Side-chain substitutions in a minibinder against the ribonuclease P protein

The target was the protein component of bacterial ribonuclease P, the enzyme that trims the 5′ ends of precursor tRNAs. The site was rich in arginine and lay mostly on helices, with some strand and loop residues alongside.

Target sequence: MIEALSGRRTFERLRAEGMRRGRGPLRLVSRPAPAHNPTQSARIGFSISRKVGNAVQRNRIRRRIRATLQDISRQTPSILPPGDYLFRVTSKIEHWSPSELRAIVSELLSPSAMSGAKP

The starting design, a 92-residue minibinder: SLYKEFELEAEYDEENDQYKLDALFKIGDKNLYGAFDVIAEAYEKGEGGEIILAELVDFDGNKPAEEYLKIAEEMIKEEFPKLKFVISEEYN

A model of the two together, with the target as the first chain:
Amino acid sequence: MIEALSGRRTFERLRAEGMRRGRGPLRLVSRPAPAHNPTQSARIGFSISRKVGNAVQRNRIRRRIRATLQDISRQTPSILPPGDYLFRVTSKIEHWSPSELRAIVSELLSPSAMSGAKP
Amino acid sequence: SLYKEFELEAEYDEENDQYKLDALFKIGDKNLYGAFDVIAEAYEKGEGGEIILAELVDFDGNKPAEEYLKIAEEMIKEEFPKLKFVISEEYN
């Protein structure tokens, strides 16, 4: 189950405590749901720089990532457990095909994905 | 009557303690994408601040006719009746 991430405190805790992963212009900050107080969903938020594009282009990026996550949730739910997920986009990604985007998103959700880049 | 609906996504901007809102307006057959800024406390309370239009474009990235701006403004005022609607200088 996928829901929208919301709430100022949630964003603050993600920034302070989240695990960070990245693959070029696409970055992920995430916090798993605590086992003793589980949510039933992956809550998905976005931070897309306005320099990446206008509102049409930014909306398209959100839709592409959300659709990819919905497919992952149906096919491989173990890599998208309940928790908070903030996807950051810092530059243009329009050249990524659907299969490339899925591969990158899957890699960011994997425990082995690591990046030293700043958020 | 003209079909009108919008969807809203919010991103918290910690640096400026505000929400950046992206909206999809559906007005008849037309879709418009808007971007707004609002102080975080005002957004969360629904009062005590301004909701500032930064961008409104159609699917091609062009500004819509003025009548659609007025419709989008009224839709926002209906959703946030205690916030002051302001058009940013960037938009003009």

Every structure and binding effect described here was computed, and none was measured. Each mutant carried one substitution in the binder and was compared with the baseline, meaning the best design up to that point.

The D22->Y mutant was predicted to bind more weakly than the baseline. On the binder's second strand, D22 had formed salt bridges with target R58 and R62 and rested against R62. The mutant could not be placed reliably on the target, but losing a negative charge beside those arginines was a plausible cause.

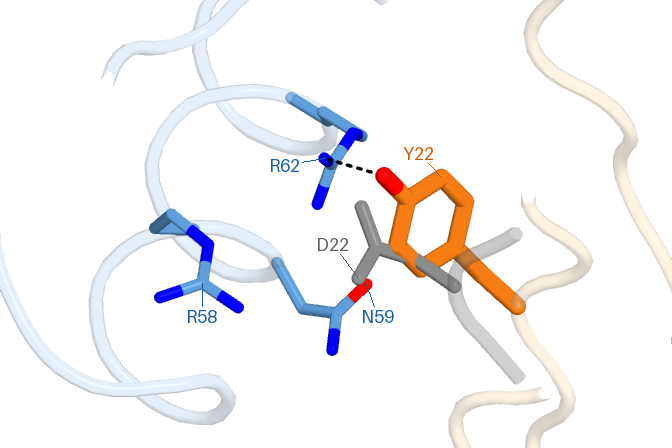
D22->Y beside target R58, N59 and R62, with the old side chain in gray, the new one in orange and target residues in blue. Only one of the repeated predictions is pictured each time, with dashes for its possible hydrogen bonds; the text follows the consensus of the predictions, so the two can differ.

Carrying E11->G, the design was probably a weaker binder than the baseline. E11, on the binder's first strand, had lain against target F46 and S47 and hydrogen-bonded to S47. The mutant's binding arrangement was uncertain. Glycine has no side chain to pack with and tends to destabilize strands, and either effect could have mattered.

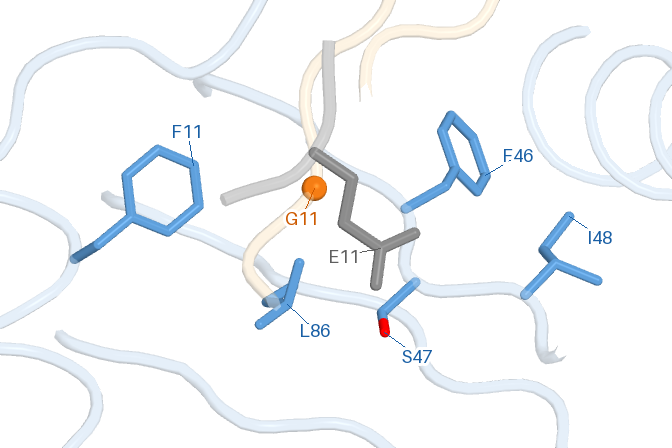
E11->G with target F11, F46, S47, I48 and L86.

Under D22->G, the modelled interface became weaker. Glycine could not make the aspartate's salt bridges to target R58 and R62, and no trustworthy complex emerged. Since a large ring and no side chain at all both fared worse, the missing carboxylate looked like the common cause.

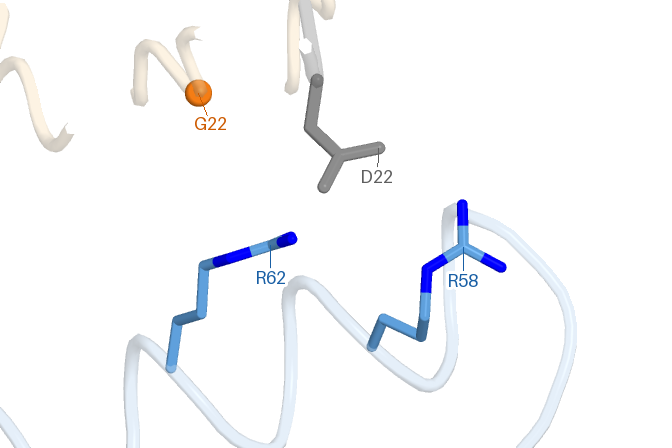
D22->G with target R58 and R62.

A35->Y was likely a setback. A35, on the binder's third strand, had only grazed target R50 and R58. A tyrosine may have been too large for that space, although there was no dependable structure of the mutant to confirm it.

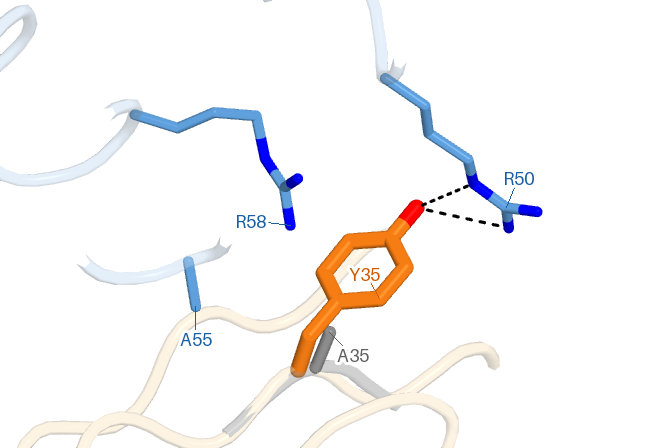
A35->Y with target R50, A55 and R58.

Against the baseline, the E55->Y mutant had weaker predicted binding. From the binder's fourth strand, E55 had touched target N54 and A55, hydrogen-bonded to the A55 backbone and paired with target R58. Where the mutant sat was unclear. A rigid ring perhaps could not reproduce the fit and backbone hydrogen bond of a slim, flexible side chain.

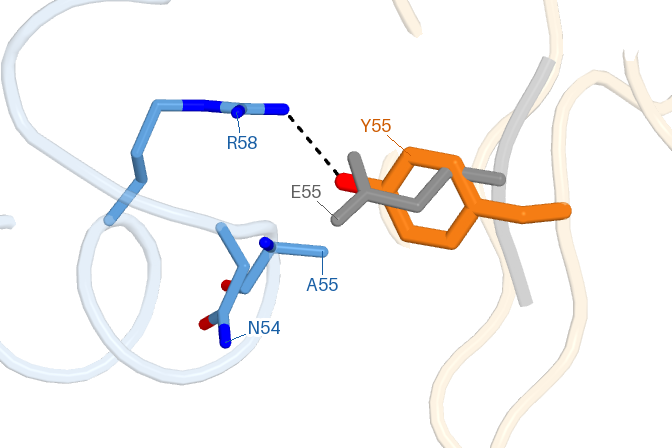
E55->Y with target N54, A55 and R58.

With A35->L, the binder was expected to hold less tightly than the baseline. Alanine's light contact with target R50 and R58 gave way to a complex too uncertain to interpret. Together with the tyrosine result, this suggested little room at position 35: a residue that hardly meets the target does not always mark a cavity to fill.

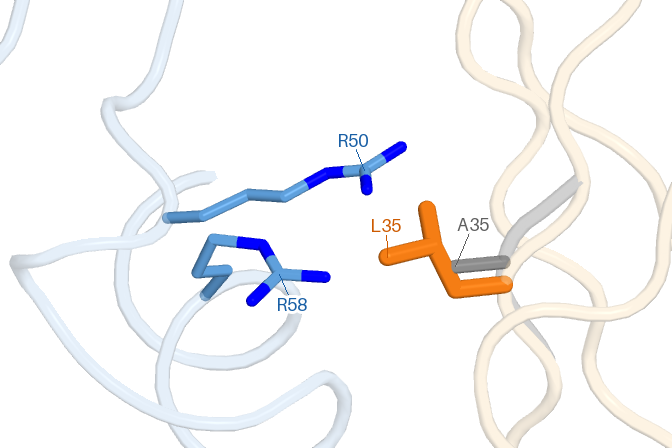
A35->L with target R50 and R58.

Under E11->V, the predicted interface became far stronger, and this mutant became the baseline. Valine gave up the glutamate's contact with target F46 and its hydrogen bond to S47, and nestled against target F11 and S47. A nonpolar side chain probably suited the neighboring phenylalanine, and valine's branched shape also favors strands. The gain came even though binder K20 now sat close to the like charge of target R50.

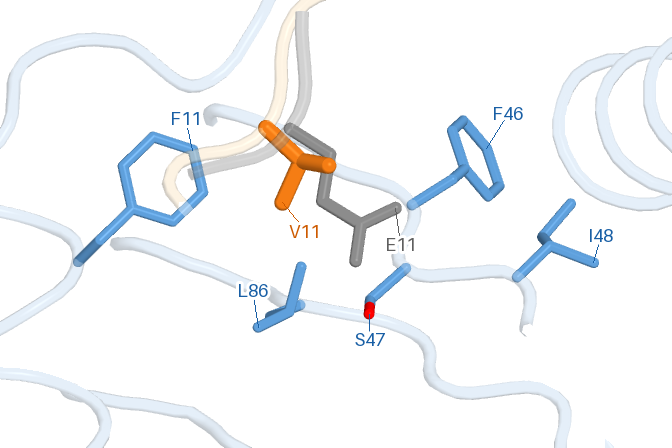
E11->V with target F11, F46, S47, I48 and L86.

L21->Q was likely a step backward and was not kept. L21, on the binder's second strand, had brushed target R50, whereas glutamine made no lasting contact. Elsewhere, binder Y12 gained hydrogen bonds from its backbone to target F46 and S47, and binder E14 paired with target R88. However, packing was lost between binder V11 and target F11, and between Y12 and target R8 and E12. The leucine may have helped hold the first strand in position.

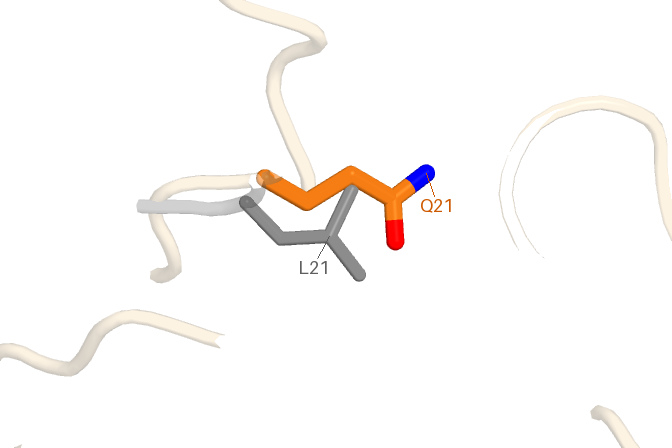
L21->Q, with no target residue near enough to be drawn.

The E41->D mutant was computed to bind more tightly than the baseline and replaced it. On the binder's first helix, E41 had scarcely reached target R8, while aspartate formed a salt bridge with it. The charge was unchanged, so the shorter side chain presumably held its carboxylate in a better place.

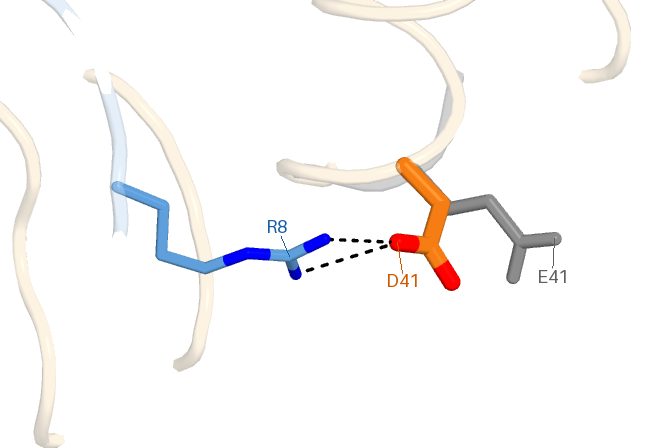
E41->D with target R8.

Carrying E14->P, the binder was predicted to be about equal to the baseline, which stayed in place. In a binder loop, E14 had lain against target R15 and formed a salt bridge with it, but was also near the negative target E12. Proline kept the packing, and losing an attraction along with a repulsion may have evened out. Meanwhile binder Y19 met target F11, and binder K26 approached the like charge of target R63.

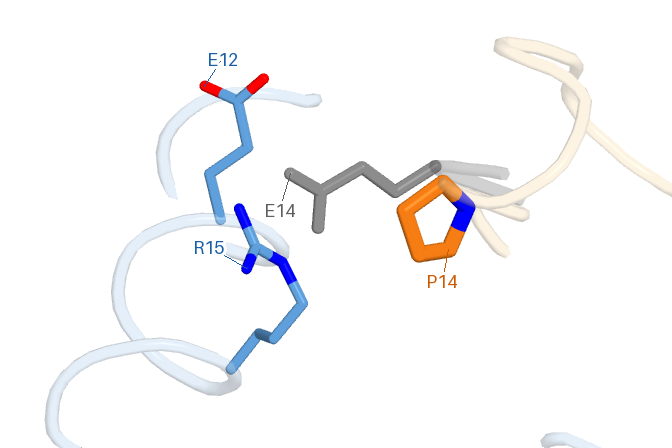
E14->P with target E12 and R15.

With F59->E, the modelled interface grew stronger, and the substitution joined V11 and D41 in the baseline. F59, in a binder loop, had leaned on target V56, which glutamate only skimmed. These contacts did not explain the gain. One possibility was that added negative charge suited such a basic surface even at a distance.

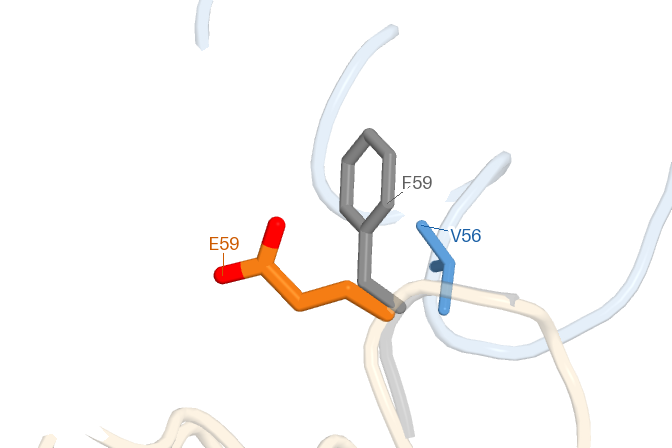
F59->E with target V56.

G34->A was likely a wash and was not carried forward. At this position on the binder's third strand, glycine and alanine both made only glancing contact with target A55. The extra methyl group apparently fitted without adding anything useful.

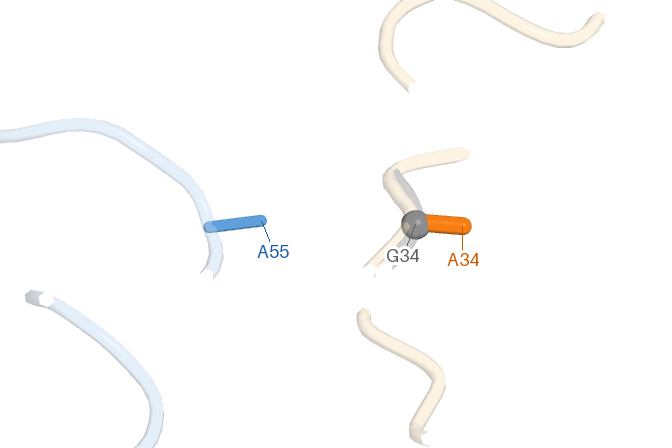
G34->A with target A55.

Compared with the baseline, the D22->W mutant was predicted to bind far more weakly. Tryptophan spread across target I48, R58 and R62, but the salt bridges to the arginines were gone. Binder E9 also lost its packing against target R62, binder V11 came away from target S47, and the backbone of binder F36 lost its hydrogen bond to target R50. Extra surface seemed no substitute for charge, and the bulk may have displaced neighboring contacts.

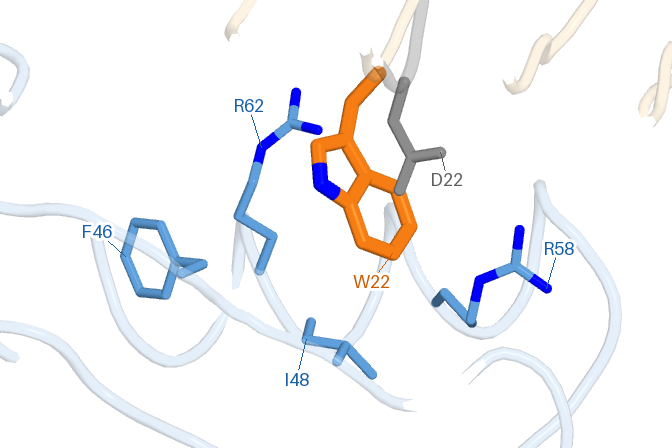
D22->W with target F46, I48, R58 and R62.

With E44->D, expected binding was much the same as the baseline's, so E44 stayed. From the binder's first helix, the glutamate had engaged target R8 through packing, a hydrogen bond to its backbone and a salt bridge. Aspartate retained only the salt bridge, which suggested that charge was the main contribution here.

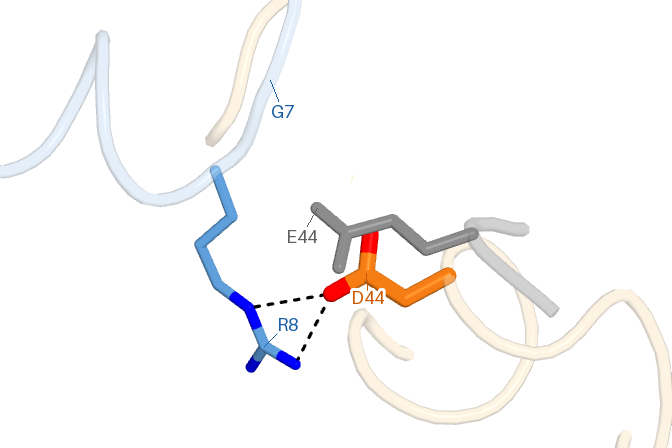
E44->D with target G7 and R8.

Under D17->S, the computed interface became neither clearly stronger nor weaker, and the baseline stood. D17, on the binder's second strand, had paired with target R8, while serine found no consistent partner. R8 also lost its packing with binder A40 and the hydrogen bond from its backbone to binder E44. With binder D41 and E44 still nearby, that arginine may have had acidic partners to spare.

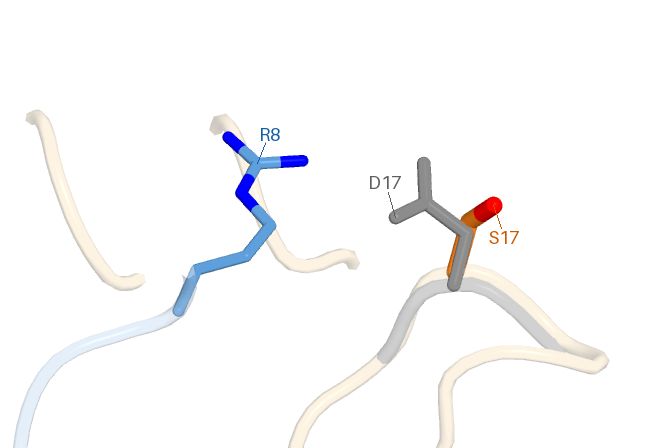
D17->S with target R8.

Y19->R was likely a large setback. Like the tyrosine on the binder's second strand, arginine lay against target R8 and hydrogen-bonded to its backbone, and it added a salt bridge to target E12. Binder E14 traded target R15 for target R20 and R88, and the backbone of binder Y12 gained a hydrogen bond to target S47. Yet binder V11 lost its packing with target F11, as did Y12 with target R8. As with L21->Q, new polar contacts apparently failed to repay lost packing, and a positive charge beside R8 may have added to the cost.

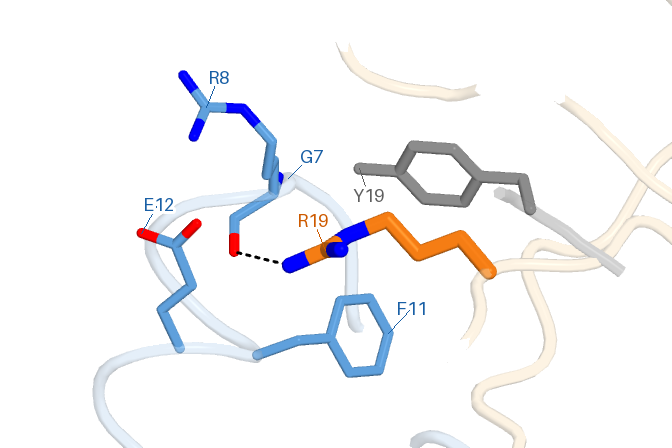
Y19->R with target G7, R8, F11 and E12.

The E55->Q mutant and the baseline were predicted to bind about equally, and E55 was retained. Glutamine lost the salt bridge to target R58 and the packing against target A55, but still touched target N54 and hydrogen-bonded to the A55 backbone. Set beside the tyrosine result, this implied that shape and hydrogen bonding mattered more here than charge.

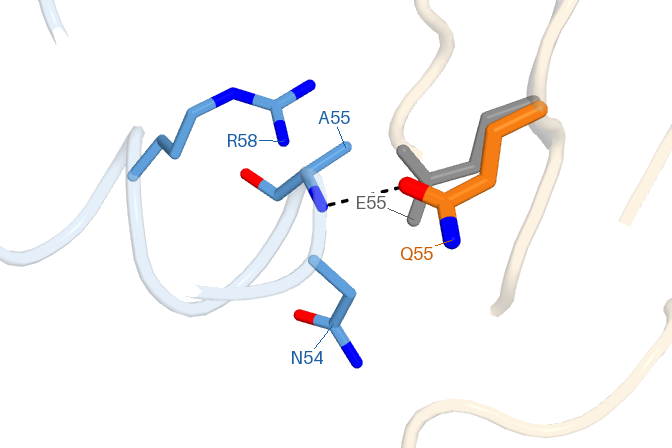
E55->Q with target N54, A55 and R58.

The best design overall carried E11->V, E41->D and F59->E. It was predicted to bind far better than the starting design, with a confidently modelled interface.

Final sequence: SLYKEFELEAVYDEENDQYKLDALFKIGDKNLYGAFDVIADAYEKGEGGEIILAELVDEDGNKPAEEYLKIAEEMIKEEFPKLKFVISEEYN

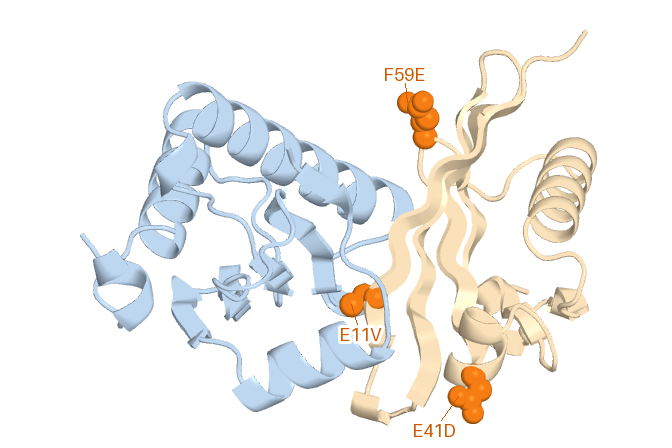
The whole final complex, with the target in pale blue, the binder in pale orange and side chains that differ from the start as orange spheres.

Taken together, the predictions favored a binder that met this target's arginines with acids while preserving a small patch of nonpolar packing. The clearest acidic requirement was binder D22, facing target R58 and R62. Around target R8, aspartate was preferred to glutamate at binder position 41, either acid served at 44, and D17 was dispensable. Glutamate was also preferred to phenylalanine at binder position 59. Binder E9 and D37 paired with target R66 and R50, and binder Y33 covered target A55, V56 and N59, though none of these was varied.

For packing, the predictions favored valine at binder position 11 against target F11 and S47, with binder Y12 alongside and Y19 and L21 left in place. Binder position 55 suited glutamate or glutamine, each able to hydrogen-bond to the target backbone, and position 35 suited the small alanine. The changes to avoid in the binder were removing the acid at 22, glycine at 11, bulk at 35, tyrosine at 55, glutamine at 21 and arginine at 19.